The binder covers an exposed strand of the bacterial crossover junction endodeoxyribonuclease RuvC, along with nearby helix surfaces and loops. The site offers backbone for strand pairing, nonpolar patches and a scattering of charged side chains.

Target sequence: MFVLGIDPGLTRCGFGLIEGSLRGVESFRALRAGTIQTDHLDSVESRLGQLLDEMRSLLDETRPDAVVVERVFYQRNAKTAIPVAQASGVAVALAASMGVPVRQFTAQEVKLAVTGYGAASKVQVQGMVARLCSLAQVPQPADAADALGLAITYFMVVRSEHKYPAVAGS

Starting binder, 70 residues: MSDYKLAFIVVYYYDGSKKVYFLDTDDEDEVKKEMRKLKSSSKDIKEVTNFMEWFFSYELYIKLLKKLLK

Modelled complex:
């Protein structure tokens, strides 16, 4: 199955595509990762429209079985929080409108799933992503590696939910 | 494992056409400078978008490359 991770941001948005299995031996491999960057001097509405169009093209091209988006919590700097929340909303709404299941995870959930340690640093998560995917180096920009981490989290969490359904309730 | 990289800017025009410019740098400041240079080069340009991509499959790499070269 194919899972697309999206690390939302208005100026720079990361994406990562993982092929893996929820059954048998745990296995997954990175297929594609990257970033979409808009001009921060353009209007918010222009950048959101551009991001929507590029995400649509990406979803049409990759045809994932699920999309994973980072769940954003309260941030101290509203100037950075609002654009991230807007970009997140575009990603979620688009995937839903295309009939693609959406899962959301917090940064702490990603850290725990990827490294086994919820307080891991971003660098530790990115390094473990490269190890888990057998990459020679961490993809750059780091937003691409973060997006791969979101997709890996899907496989770790959903596999666990199938194994222990009594504790995976909503 | 083989990996393949593409760095490029897509220029979108108000008439709906587009043009792709390949980059040989991944330095963030140089990319921003190039985006601004392209955006300001003509009033017919609506938007510019940068992509930094890694492919871990030659098939996926060549598929995108062929699409961009059309």
């Amino acid at each position: 199955m194919f899972v697309l991770g999206i690390d939302p941001g208005l100026t720079r948005c990361g994406f990562g595509l993982i092929e893996g299995s929820l059954r048998g031996v745990e296995s997954f491999r990175a297929l594609r990762a990257g970033t979409i960057q808009t001009d921060h001097l353009d209007s918010v509405e222009s950048r959101l429209g551009q991001l929507l169009d590029e995400m649509r093209s990406l979803l049409d091209e990759t045809r994932p079985d699920a999309v994973v988006v980072e769940r954003v919590f309260y941030q101290r700097n509203a100037k950075t929080a609002i654009p991230v929340a807007q970009a997140s909303g575009v990603a979620v709404a688009l995937a839903a409108s295309m009939g693609v299941p959406v899962r959301q995870f917090t940064a702490q959930e990603v850290k725990l799933a990827v490294t086994g340690y919820g307080a891991a640093s971003k660098v530790q998560v990115q390094g473990m992503v490269a190890r888990l995917c057998s990459l020679a180096q961490v993809p750059q920009p780091a937003d691409a590696a973060d997006a791969l981490g979101l997709a890996i989290t899907y496989f770790m969490v959903v596999r666990s939910e199938h194994k222990y359904p009594a504790v995976a309730g909503s | 494992m083989s990996d393949y990289k593409l760095a490029f800017i897509v220029v979108y025009y108000y008439d709906g056409s587009k043009k792709v410019y390949f980059l040989d740098t991944d330095d963030e400041d140089e990319v921003k400078k190039e985006m601004r240079k392209l955006k300001s080069s003509s009033k017919d340009i609506k938007e510019v978008t940068n992509f930094m991509e890694w492919f871990f499959s030659y098939e996926l790499y060549i598929k995108l490359l062929k699409k961009l070269l059309k």

The binder's third strand pairs with target A33, T35 and Q37, with a helix on either side adding contacts. All structures here are computed, and each verdict rests on a predicted interface, not a measured affinity. Every replacement is in the binder, and each mutant is built on and compared with the current lead, initially the starting design.

Does the T49H/M52L mutant lose affinity for the target?

Prediction: Yes, a great deal. Binder T49 only grazes the target, while M52 pairs its backbone with target T35 and rests against target P141. The mutant has no reliable bound structure, and neither replacement can be singled out.

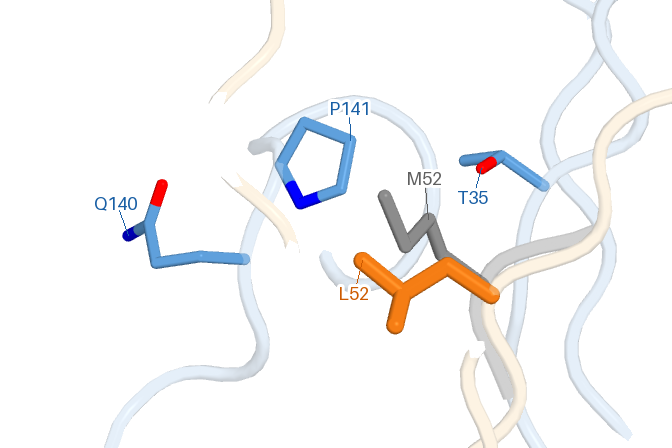
M52L near target T35, Q140 and P141, with the old side chain gray, the new one orange and target residues blue. Each close-up shows one of several predicted models, with close polar atoms joined by dashes; the discussion ignores those that don't recur across predictions.

After F56E and L60P, does the binder bind more or less avidly?

Prediction: Far less avidly, it seems. Binder F56 lies against target A30, L31, R32 and L135, and binder L60 also meets target L31. No dependable complex emerges. Putting a charge on this largely nonpolar patch and a proline in a helix could both be costly.

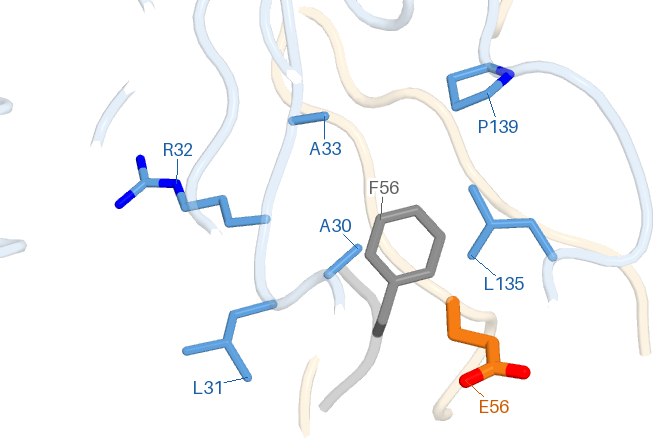
F56E, overlaid on the earlier pose, near target A30, L31, R32 and L135.

What consequence do E28N and E53I have for binding?

Prediction: Binding becomes much weaker. Binder E28 forms a salt bridge with target R12, and E53 forms one with target R32 while touching target F15. The mutant cannot be placed with confidence, plausibly because both arginines lose their acidic partners.

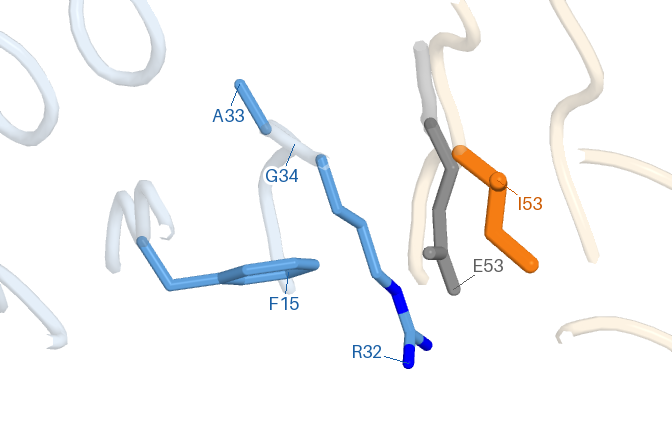
E53I, overlaid on the earlier pose, near target F15 and R32.

Do E47V and F51V together help, hurt or make no difference?

Prediction: They hurt. Valine at binder position 47 still touches target Q50 but lacks glutamate's hydrogen bond to target S46. At 51, valine scarcely reaches target I36 and E54, where the ring fitted. Binder N50 and M52 also lose side-chain packing, and new contacts elsewhere apparently do not compensate.

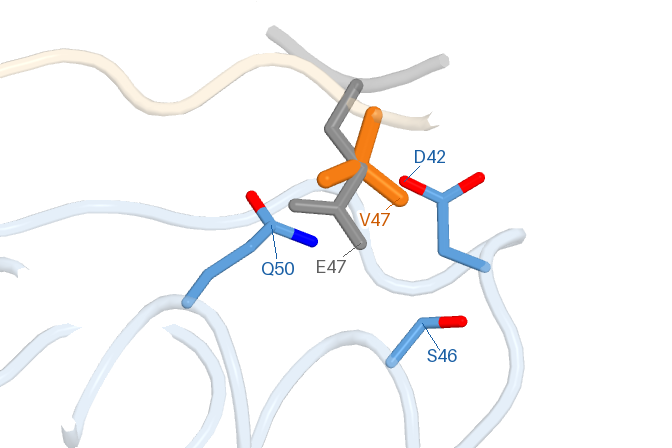
E47V near target D42, S46 and Q50.

Does the Y12Q/E47D mutant lose affinity?

Prediction: No, affinity is roughly preserved. Binder Y12's hydrogen bond to target E54 disappears, but binder K18 forms a salt bridge there. Aspartate at 47 hydrogen-bonds to target Q50 as well as S46. Gains and losses may balance, and the current lead stays.

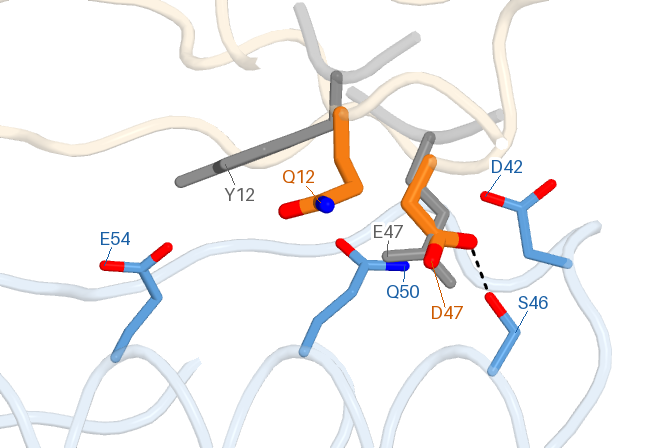
E47D and Y12Q, with target S46, Q50 and E54.

After S2Q and F56Y, is binding more or less avid?

Prediction: More avid, it seems, and this mutant becomes the current lead. Neither residue at binder position 2 touches the target steadily. Tyrosine at 56 keeps the backbone bond to target L31 and the ring contacts with target A30, L31 and L135, though not R32. The contacts do not explain the gain, and neither replacement is tested alone.

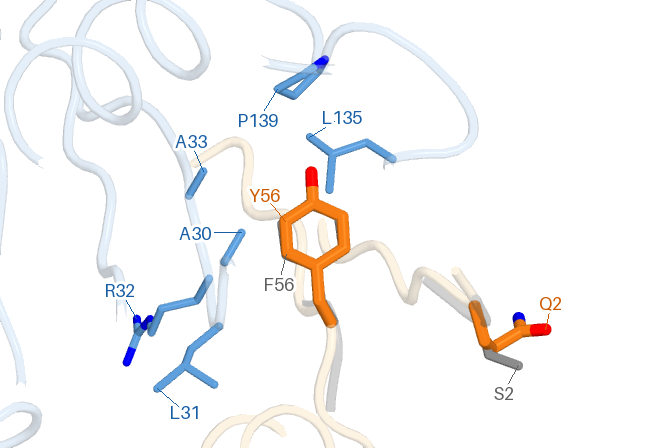
F56Y and S2Q, with target A30, L31, R32 and L135.

What does K67R do to binding?

Prediction: Binding becomes much weaker. Lysine and arginine on the binder's second helix both form a salt bridge with target E61, so the contacts leave the loss unexplained. Keeping a charge does not guarantee keeping the outcome.

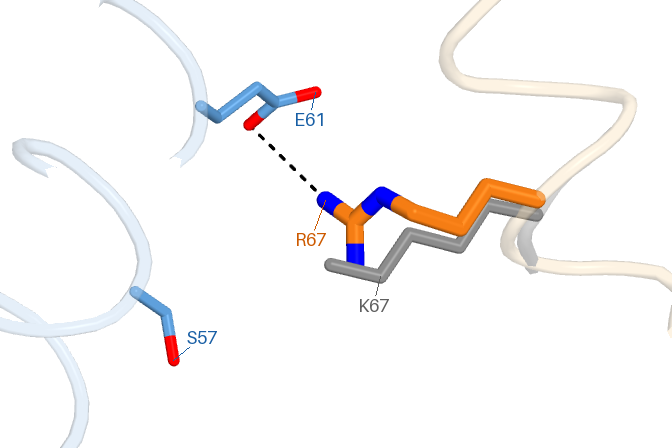
K67R near target S57 and E61.

Rate M52I: helpful, harmful or neutral?

Prediction: About neutral. Like methionine, isoleucine pairs with target T35 and sits against target P141. The backbone bond needs no particular side chain, and either nonpolar residue appears to suit the proline. The current lead keeps M52.

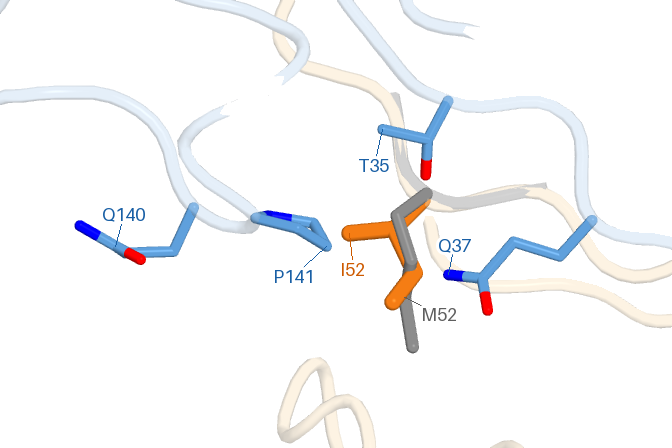
M52I near target T35 and P141.

Does the R36E/E47V mutant lose affinity?

Prediction: Yes, and heavily. Binder R36 only brushes target H40 in the current lead, and glutamate brushes target H40 and L41. Valine at 47 again forfeits the hydrogen bond to target S46. A negative charge near acidic target D39 and D42 may add to the cost.

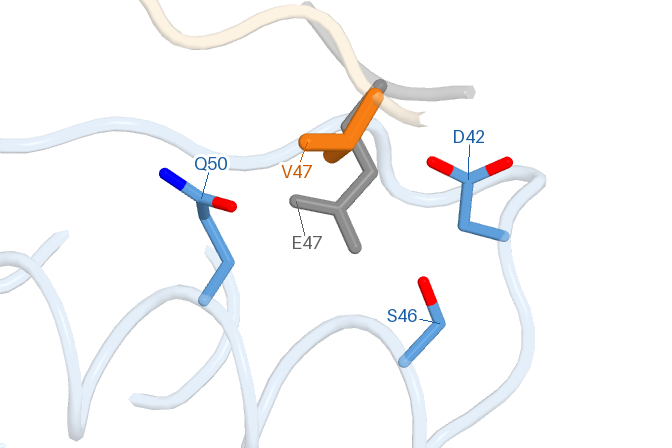
E47V near target D42, S46 and Q50.

After R36K, does the binder bind more or less avidly?

Prediction: Much less avidly, it seems. Lysine keeps the positive charge on the first helix, yet the complex becomes uncertain. Charge alone therefore looks insufficient at binder position 36, although arginine's faint contact with target H40 does not reveal why.

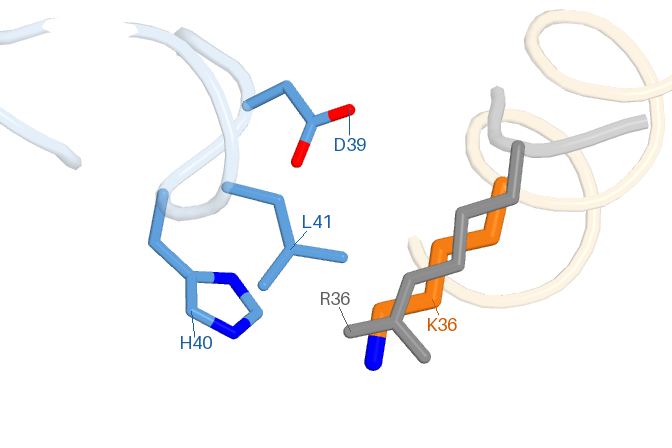
R36K near target D39, H40 and L41.

What consequence do E53D and S57T have?

Prediction: Binding weakens sharply. Binder E53 reaches target F15 and R32, whereas S57, in a loop, hardly meets target L31. The mutant has no trustworthy placement. Aspartate may be too short for the salt bridge, but threonine could also contribute.

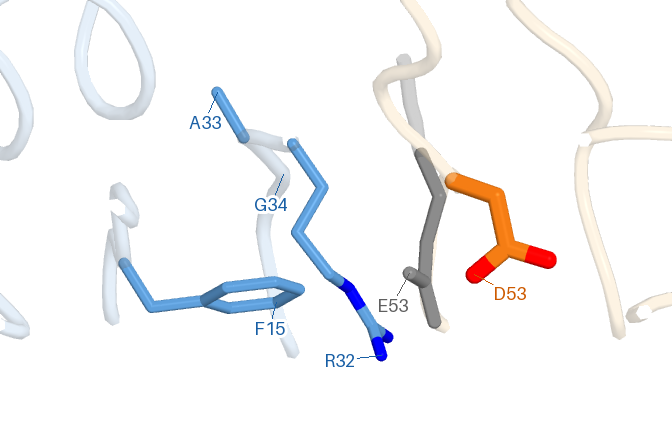
E53D, overlaid on the earlier pose, near target F15 and R32.

Does F51V alone help, hurt or change nothing?

Prediction: It hurts. The smaller side chain falls short of target I36 and E54, and binder M52 again loses its contact with target P141. Binder R36 gains a salt bridge to target D39, but the missing bulk seems to matter more.

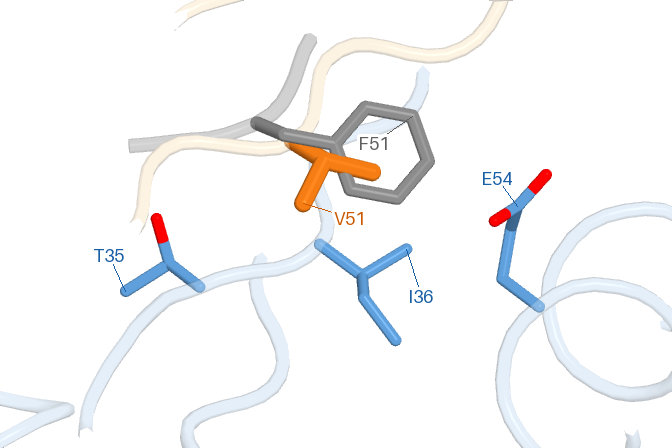
F51V near target T35, I36 and E54.

Does the F51T mutant lose affinity?

Prediction: Yes, far more than with valine. Threonine touches target F15 instead of I36 and E54, and binder M52 parts from target P141. Binder K32 also approaches the similarly charged target R12. A side chain that is both small and polar probably fills the ring's place especially poorly.

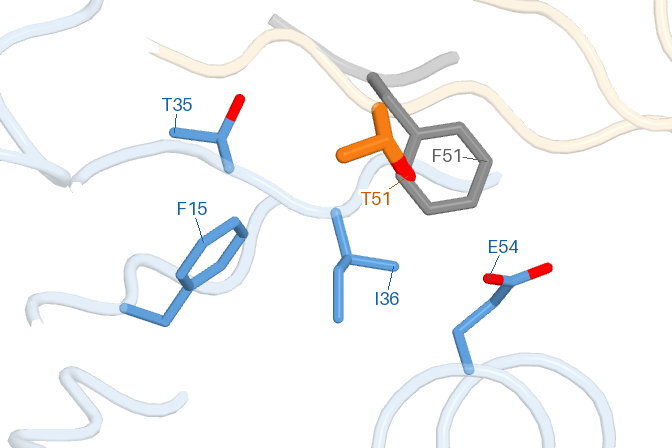
F51T near target F15, I36 and E54.

After Y56M and K67R, is binding more or less avid?

Prediction: Far less avid, it seems. These remove the binder's ring from target A30, L31 and L135 and alter the partner of target E61, leaving no credible bound arrangement. K67R is very costly by itself, so the effect of methionine remains unknown.

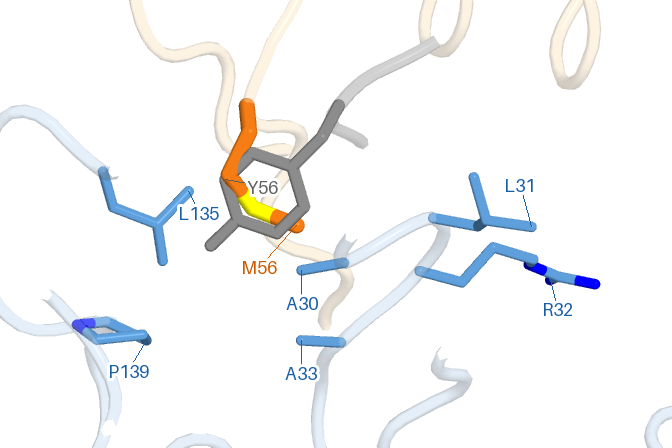
Y56M near target A30, L31 and L135.

What do E47Q and T49D do to binding?

Prediction: Binding becomes much weaker. In the current lead, binder E47 hydrogen-bonds to target S46, and T49 to target Q50. The mutant's position is unresolved. Moving a negative charge along the strand may upset these bonds, though the two effects cannot be separated.

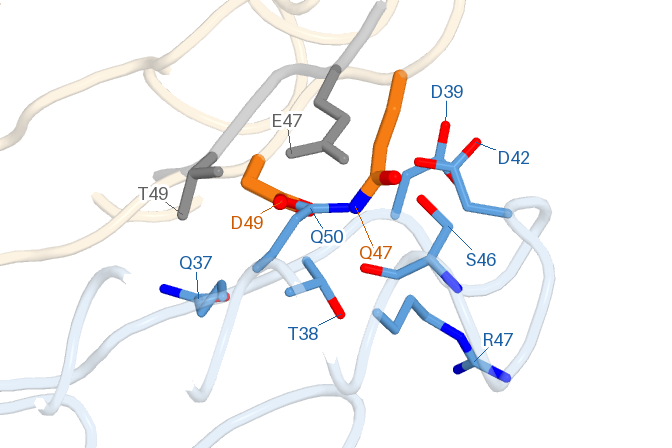
E47Q and T49D, overlaid on the earlier pose, near target D39, S46 and Q50.

Rate V48A: helpful, harmful or neutral?

Prediction: Helpful, and it joins the current lead. Valine skims target Q37, T38, D39 and Q50, and alanine skims only Q50. Meanwhile binder E28 gains a hydrogen bond to target Q37 and nestles against target Q37 and P141. Trimming the side chain may let the first helix settle closer.

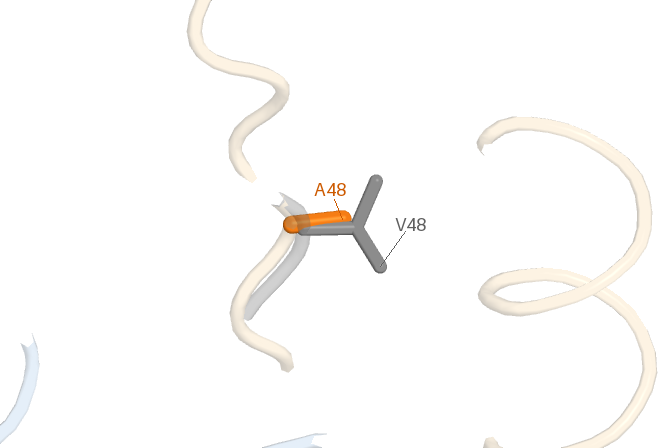
V48A, with no target residue near enough to be drawn.

The best design carries S2Q, F56Y and V48A. Its modelled interface is confident, and it is predicted to bind far better than the start.

Final binder: MQDYKLAFIVVYYYDGSKKVYFLDTDDEDEVKKEMRKLKSSSKDIKEATNFMEWFYSYELYIKLLKKLLK

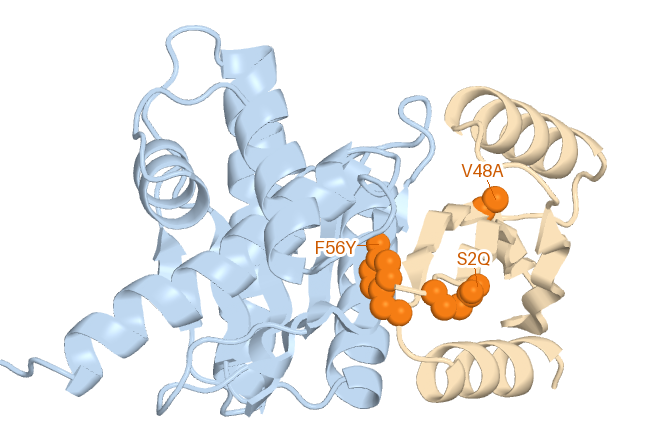
The final complex, with the target pale blue, the binder pale orange and side chains that differ from the start as orange spheres.

For this target, the predictions favor a binder whose positions 50, 52, 54 and 56 pair with the backbone of target Q37, T35, A33 and L31. They favor phenylalanine over smaller residues at 51, methionine or isoleucine at 52, and alanine over valine at 48. The best design also has an aromatic ring at 56 and an untested W54 against the target loop around P139.

Polar support comes from binder E28 and E53 facing target R12 and R32, and from an acid at 47 bonding to target S46, though these positions are only changed in pairs with others. The predictions argue against shrinking position 51, stripping those acids, or combining a charge at 56 with a proline at 60. They also favor keeping R36 and K67 as they are, since even swaps that preserve their charge fare much worse.